# Substitutions in a minibinder against signal peptidase I

The target was signal peptidase I from Pseudoalteromonas.

Target sequence: MKFRIILLIFSITLFTTSCDAASGGKLEALTENMLPAIPVGSKVVIDSKAYTEGEISRGDIVLLSPSHNKSSFIITRIVGLPGETIEIKGESVFINGEELVENYAYYNNSRNAVVNDVMPTRIQPEMYYVLGDNRYNSFDSRRFGAVSKTDINGKVVKIEK

Starting binder sequence: SEEYRKKMRDEGLDWIAYLDLYLKNAKRQEGSENPLPMPPNFREEIAEARRKQGPYMTEEERAAFEELAREIFQ

A model of the two together, with the target as the first chain:
């Protein structure tokens, strides 16, 4: 009886890491690309099954897992949807010719990054255009192009600072 | 590795993940109407990333980095 009670109590403090890993898990945000929404060192909770039957929506924060190196990942935001035309002029994003209101976008060029405009680009079927919220310090579709749905391995559903 | 994760935090960038996605998309769009352009000075950027992040990589991580770089410039 005492040992079973102790085991239940211990699940709160000692087994959080193992439970987190079992069901989509928590990941540590390792880069600045989603500042300020996701500070470096934050834990993010991933729903790896969000898109099994659900659709990817504009504004979703997603996990990208490269196929060559399974230990590396990118957390980023869906900004452009399949079939849309995206254009980036300075700090303005245009979808199908209309400026997108982006309350999450963060423009801080403290690292003196060179970020080029994006000429009008049609997003191919089943492809998604991703941008980090920290627009001047982010590896995203401006550098590696739109990503396939198959590159998206889950949705961020919670941020634990 | 933990050393590499710490270096990524200090720089705010994950070069291995970036190069992997770049290469995948470059191959996907090869010969299309809108091939993925190579960033200007990409060789120099990759060389600098190797210099800054390479010492903190495990042998496996460095092998992945170098294989990706090799394939990009093939």
């Amino acid at each position: 009886m005492k040992f079973r009670i102790i085991l239940l109590i211990f699940s709160i403090t000692l087994f959080t890491t193992s439970c987190d890993a079992a069901s989509g898990g928590k990941l540590e945000a390792l880069t600045e690309n989603m500042l300020p929404a996701i500070p470096v060192g934050s834990k993010v909770v991933i729903d790896s099954k969000a898109y099994t039957e659900g659709e990817i929506s504009r504004g979703d924060i997603v996990l990208l897992s490269p196929s060559h190196n399974k230990s590396s990942f990118i957390i980023t935001r869906i900004v452009g949807l399949p079939g849309e035309t995206i254009e980036i002029k300075g700090e303005s994003v245009f979808i199908n010719g209309e400026e997108l209101v982006e309350n999450y976008a963060y423009y801080n060029n403290s690292r003196n990054a060179v970020v080029n405009d994006v000429m009008p680009t049609r997003i191919q079927p089943e492809m998604y255009y991703v941008l980090g919220d920290n627009r001047y310090n982010s590896f995203d579709s401006r550098r590696f192009g739109a990503v396939s749905k198959t590159d998206i391995n889950g949705k961020v559903v919670k941020i634990e600072k | 590795s933990e050393e590499y994760r710490k270096k990524m935090r200090d720089e705010g960038l994950d070069w291995i993940a970036y190069l992997d996605l770049y290469l995948k998309n470059a191959k996907r769009q090869e010969g299309s109407e809108n091939p993925l352009p190579m960033p200007p000075n990409f060789r120099e950027e990759i060389a600098e990333a190797r210099r800054k992040q390479g010492p903190y990589m495990t042998e496996e991580e460095r092998a992945a980095f170098e294989e990706l770089a090799r394939e990009i410039f093939q």

All structures and binding effects described here were predicted by computation, and none was measured.

Round 1. The binder received L13->Y, E45->R and L68->Y. Its L13 had rested on target F139, E45 had formed a salt bridge with target R143, and L68 had touched target H68. The predicted effect was strongly negative, and the starting design remained the parent. The variant could not be placed reliably, although repulsion between the new arginine and target R143 was a plausible contributor.

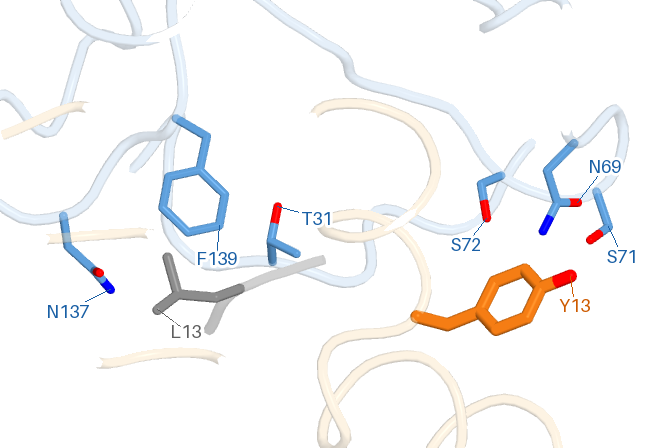
L13->Y overlaid on the parent's pose near target S72, N137 and F139, with the old side chain gray, the new one orange and target residues blue. In every panel, a dashed line is a polar contact in that particular model; the text goes by what most predictions agree on, which may be fewer bonds.

Round 2. R28->E, L36->V and E45->I replaced, respectively, a salt bridge partner of target D151, a loop residue lying on target F144, and the partner of target R143. The set was predicted to destabilize the complex greatly. The binder shifted, and although V36 still met target F144, both salt bridges disappeared, as did the hydrogen bond from binder Y18 to target R143. These polar losses probably contributed.

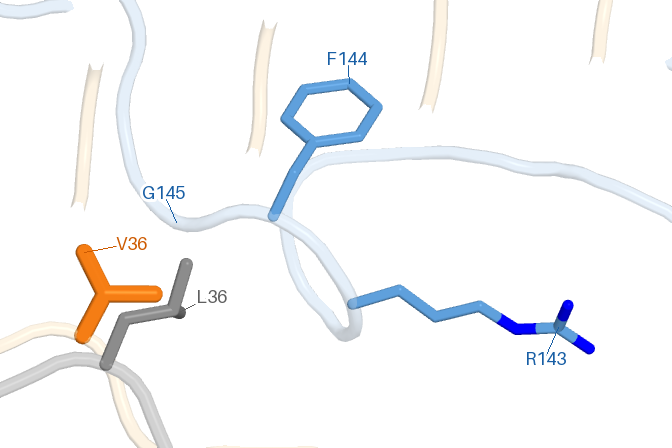
L36->V beside target R143, F144 and G145.

Round 3. Y22->I and R28->T altered two first-helix residues, one lying against target F144 and the other paired with target D151. A large negative effect was predicted. No dependable pose emerged, but two shorter, beta-branched side chains may have both fallen short of the target and weakened the helix.

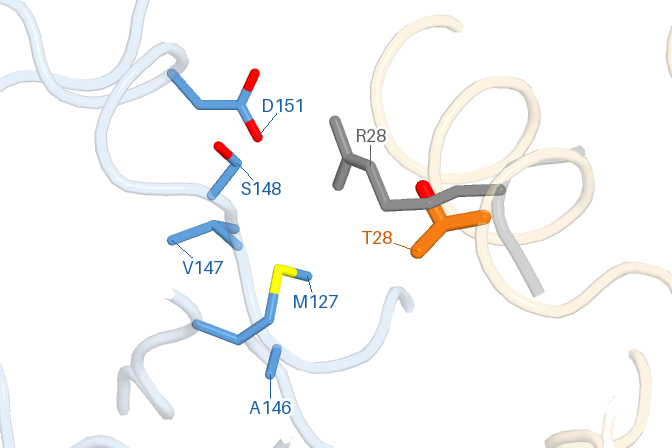
R28->T overlaid on the parent's pose near target M127, S148 and D151.

Round 4. Y18->V was combined with K24->E. Binder Y18 had contacted target F139, R143 and F144, while K24 had formed a salt bridge with target D151. The pair was predicted to destabilize the complex severely. In a shifted pose, V18 reached only target F139, and E24 sat near the similarly charged target D151. Lost aromatic packing and repulsion were both likely causes.

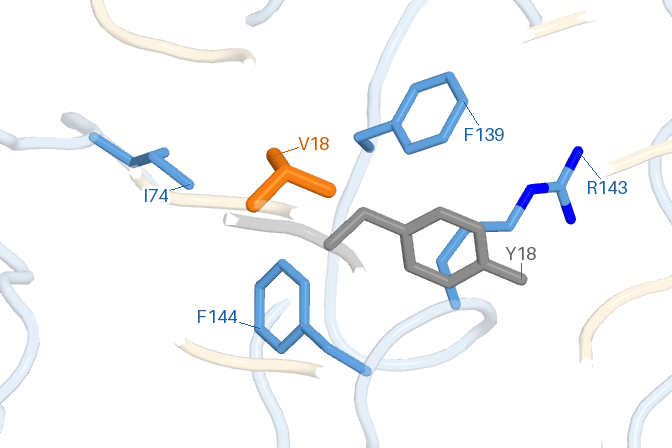
Y18->V among target I74, F139, R143 and F144.

Round 5. The substitutions were L13->R, Y18->W and L21->K. Binder L13 and Y18 had shared target F139, and L21 had lain against target L64 and F144. The predicted effect was again strongly negative. The binder's placement was too uncertain to assign contacts, though a charged lysine would be expected to suit the nonpolar site of L21 poorly.

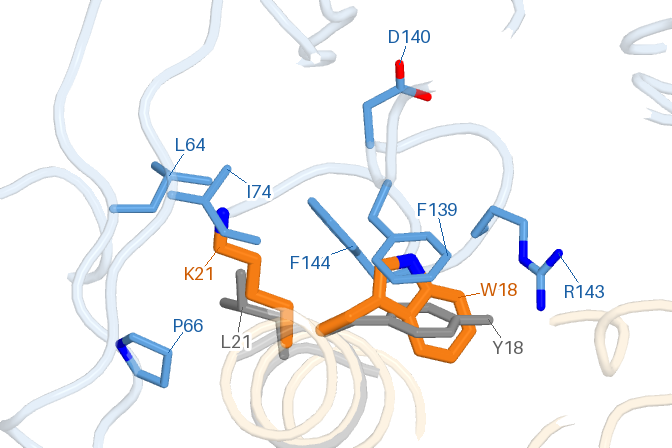
Y18->W and L21->K overlaid on the parent's pose near target L64, F139 and F144.

Round 6. L13->Y and L21->F put rings in place of the leucines that touched target F139 and target L64 and F144, respectively. They were predicted to destabilize the complex. Yet Y13 added a hydrogen bond to target N137, and F21 extended to target P66, I74 and V147, among others. The contacts did not explain the result, although crowding was possible.

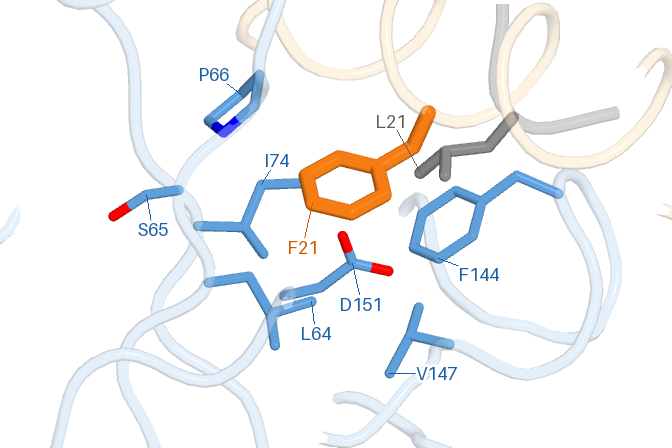
L21->F among target L64, P66, I74, F144 and V147.

Round 7. F42->K changed a second-helix residue that grazed target R143, and L68->A shortened the third-helix contact with target H68. The predicted effect was large and negative. Neither new residue held a lasting contact, the binder moved, and its Y18 lost the hydrogen bond to target R143. The original hydrophobic residues may also have supported the binder's own fold.

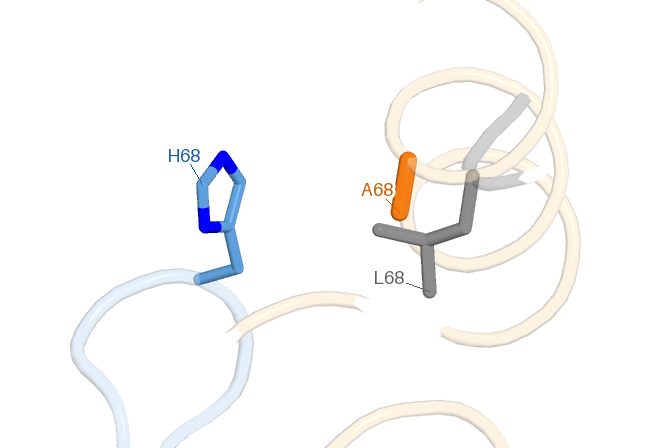
L68->A next to target H68.

Round 8. E11->V was paired with P39->E. Binder E11 had only brushed target R111 and N137, whereas loop residue P39 had leaned on target R143. The pair was predicted to stabilize the complex greatly, and this variant became the parent. E39 formed a salt bridge with target R143, and V11 lightly touched target T31. As the pose shifted, binder K6 took over from R9 in pairing with target E28, binder L13 left target F139, and binder D10 settled on target L30, close to the like charge of target E28. The new charge pair or the repositioning may have helped, but neither substitution was tested alone.

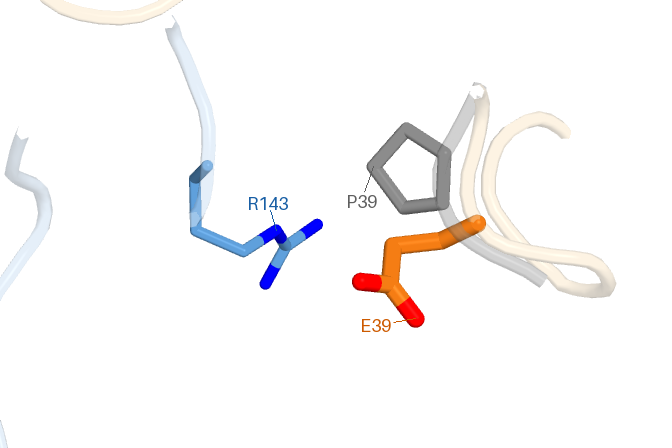
P39->E next to target R143.

Round 9. The new parent received D14->E, Y18->F and Q29->F. Binder D14 had touched target T31 and F139, Y18 had packed in the target's F139, R143 and F144 patch with a hydrogen bond to R143, and Q29 had lacked a consistent partner. The predicted effect was positive, and all three were carried forward. E14 gained a hydrogen bond to target T31, F18 kept the ring contacts, and F29 reached target Q124 and M127, the latter now also touched by binder R28. These additions apparently outweighed the loss of the tyrosine's hydrogen bond and of the salt bridge from binder E39.

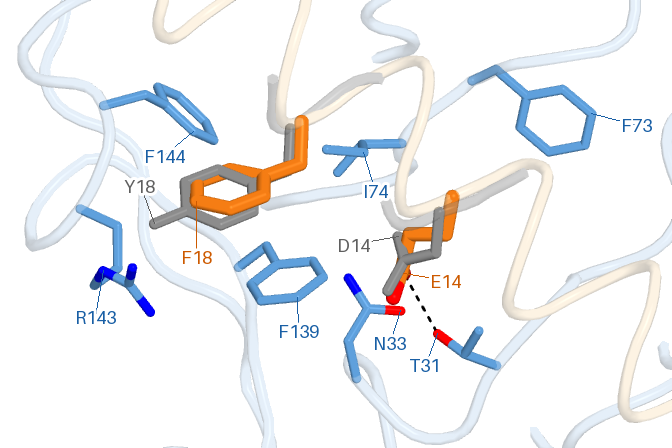
D14->E and Y18->F near target T31, F139, R143 and F144.

Round 10. D10->N neutralized the residue lying on target L30 near E28, and V11->E restored glutamate at a marginal contact with target T31. The predicted effect was essentially neutral, so the parent was kept. N10 shed the like-charge contact and hydrogen-bonded to the backbone of target L30, while E11 stayed peripheral. Either both changes mattered little or they offset each other.

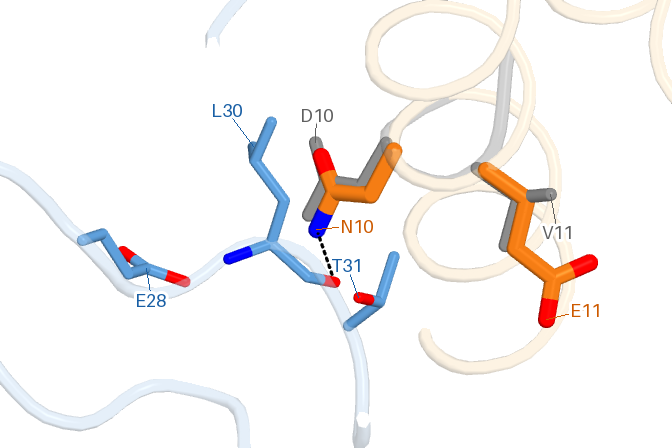
D10->N and V11->E near target E28, L30 and T31.

Round 11. E14->L, L21->M and E45->P were made together. Binder E14 had hydrogen-bonded to target T31, L21 had sat among target L64, P66, F144 and D151, and E45 had paired with target R143. Strong destabilization was predicted. The pose shifted, both polar links vanished, and M21 no longer touched target L64 or P66. Proline may additionally have distorted the second helix.

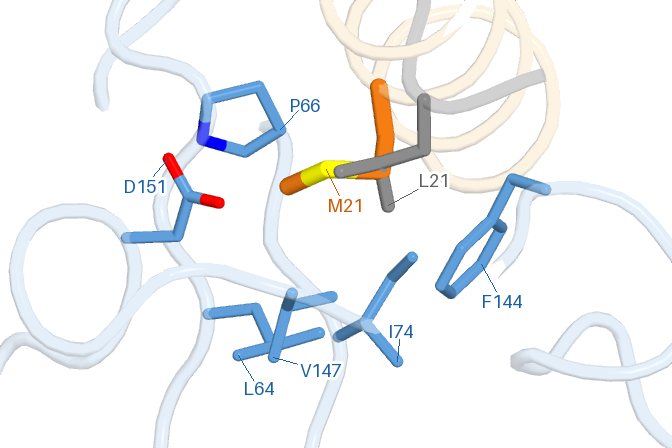
L21->M among target L64, P66, F144, V147 and D151.

Round 12. The next pair was L13->H and F18->H. Binder L13 had contacted target L30 and S71, with a hydrogen bond from its backbone to target S72, and F18 had covered target F139, R143 and F144. The predicted effect was strongly negative. H13 bonded to the backbone of target S71 but missed target L30, and binder L68 left target H68. H18 kept the same neighbors, so its smaller, more polar ring may simply have matched them less well.

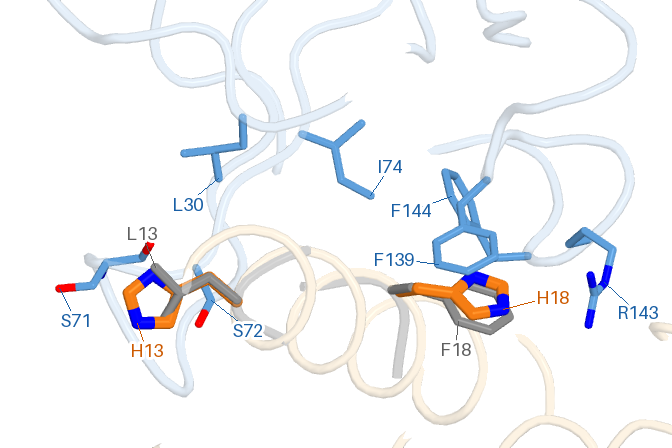
L13->H and F18->H near target L30, S71, F139 and F144.

Round 13. E14->R, K24->G and N25->R replaced residues that had made polar links to target T31, target D151 and the backbone of target F144 and A146, respectively. They were predicted to destabilize the complex greatly. R14 and R25 found backbone hydrogen bonds at target F73 and R143, but G24 had no stable contact. The new links probably could not repay those lost, and glycine may have loosened the helix.

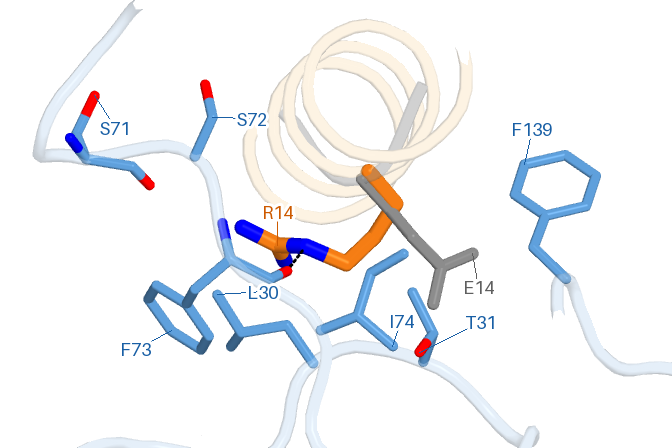
E14->R near target T31, F73, I74 and F139.

Round 14. A17->I enlarged an alanine surrounded by target P66, S72, F73 and I74, and F29->W enlarged the ring on target Q124 and M127. A negative effect was predicted. I17 kept its neighbors, but W29 lost target M127, and binder L13 lost its hold on target L30, S71 and S72. Extra bulk at position 17 may have lifted that stretch of helix.

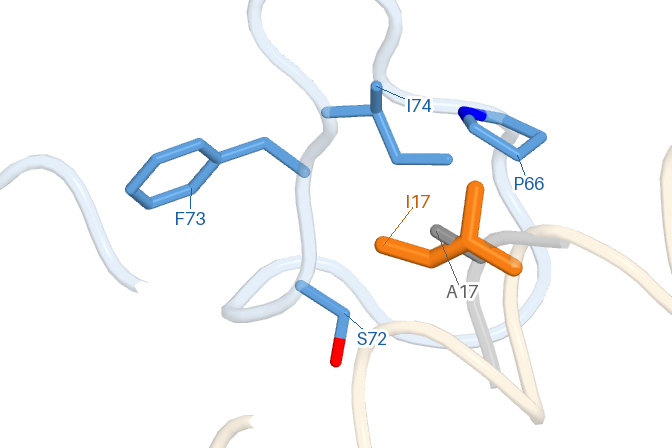
A17->I among target P66, S72, F73 and I74.

Round 15. V11->Y and A17->Q changed a faint contact with target T31 and the alanine beside target P66 and S72 to I74. The pair was predicted to destabilize the complex. Y11 packed against target T31 and Q17 stayed in the alanine's site, but binder D20 lost its packing on target P66 and H68 and its bond to the H68 backbone. The longer glutamine plausibly disturbed that target loop.

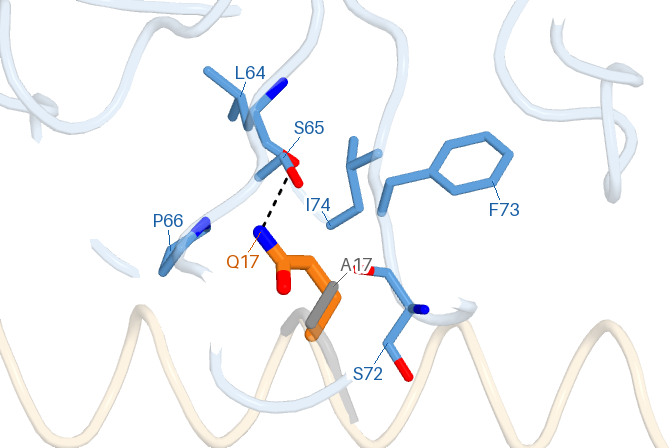
A17->Q near target L64, P66, S72 and I74.

Round 16. F18->Y, F29->I and E61->R affected the ring on target F139, R143 and F144, the ring on target Q124 and M127, and a glancing contact with target N69. The predicted effect was large and negative. The binder shifted, Y18 touched only target I74 and F139, and neither I29 nor R61 kept a partner. Because tyrosine had fitted at position 18 in earlier parents, its hydroxyl alone seemed an insufficient explanation.

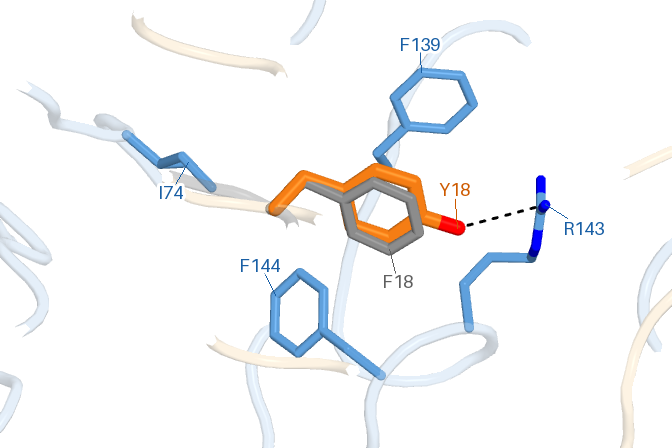
F18->Y among target I74, F139, R143 and F144.

Round 17. A17->G removed the methyl group facing target P66 and S72 to I74, and R28->N shortened the side chain on target M127. Destabilization was predicted. G17 made only faint contacts, N28 made no lasting ones, and the backbone of binder L13 lost its bond to target S72. Glycine probably underfilled the site and made the helix more flexible.

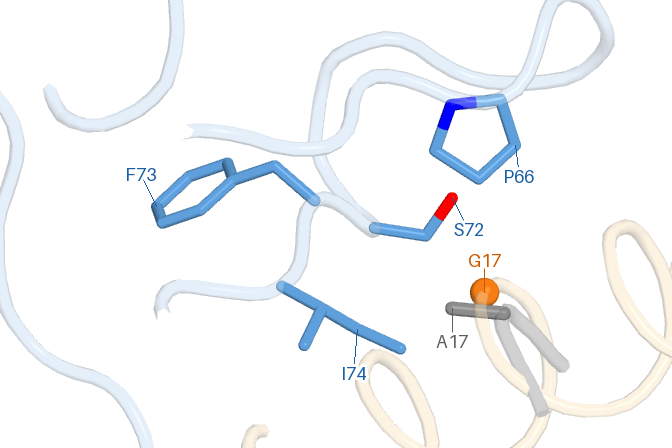
A17->G among target P66, S72, F73 and I74.

Round 18. A17->L, F18->I and E61->A replaced the alanine near target P66 and I74, the ring on target F139, R143 and F144, and the glutamate skimming target N69. Together they were predicted to destabilize the complex severely. L17 additionally reached target L64, but I18 retained only target F139, A61 had no regular partner, and binder K6 lost its salt bridge to target E28. As with valine in round 4, a branched side chain at position 18 appeared unable to span the aromatic patch.

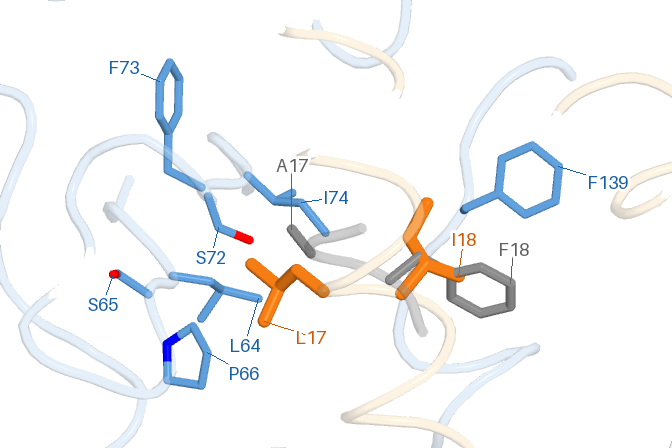
A17->L and F18->I near target L64, P66, I74 and F139.

Round 19. F18->L replaced the same ring, and D20->E lengthened an aspartate that had touched target P66 and hydrogen-bonded to the backbone and side chain of target H68. The predicted effect was strongly negative. L18 contacted target I74, F139 and F144 but not R143, and E20 bonded to target S67 instead of H68. Binder K6 again lost target E28. Both the flat ring and the shorter acid may have mattered.

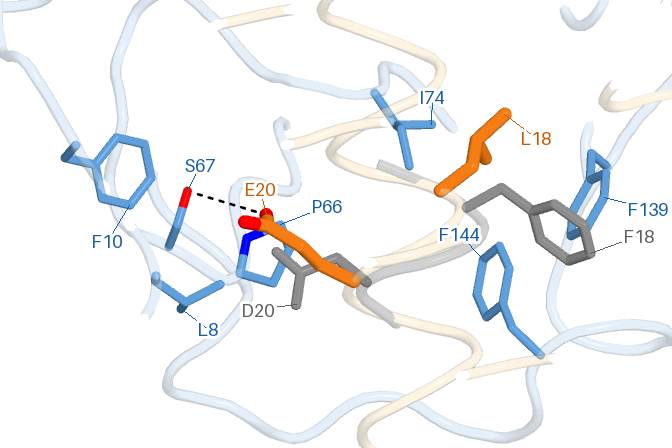
F18->L and D20->E near target P66, S67, I74, F139 and F144.

The best design came from round 9 and carried E11->V, D14->E, Y18->F, Q29->F and P39->E. Relative to the start, their combined predicted effect was strongly positive, and the interface was modelled with confidence.

Final binder sequence: SEEYRKKMRDVGLEWIAFLDLYLKNAKRFEGSENPLPMEPNFREEIAEARRKQGPYMTEEERAAFEELAREIFQ

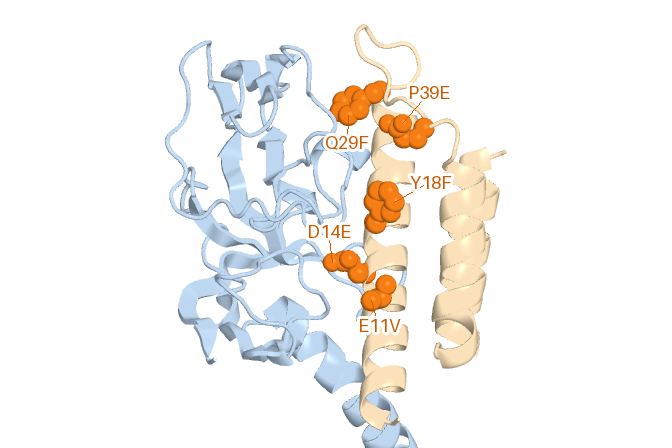
The final complex, with the target pale blue, the binder pale orange and side chains that differ from the start as orange spheres.

The predictions favored an interface carried by the binder's first helix, although every preference was inferred from combined substitutions. Its nonpolar center placed phenylalanine at 18 across target F139, R143 and F144, leucine at 21 against target L64, P66 and F144, and a small alanine at 17 beside target P66 and I74. Binder W15, Y22 and L36 also covered the target's aromatic patch, while L13 and F29 extended the packing to target L30 and M127.

Around this center, the favored design had hydrogen bonds from binder E14 to target T31, D20 to target H68 and N25 to the target backbone. Binder K6 and K24 complemented target E28 and D151, and binder E45 complemented target R143. The predictions disfavored variants that reversed or removed the charge at 24 or 45, resized position 17, replaced leucine 21, put an aliphatic residue or histidine at 18, or introduced glycine or proline into a helix.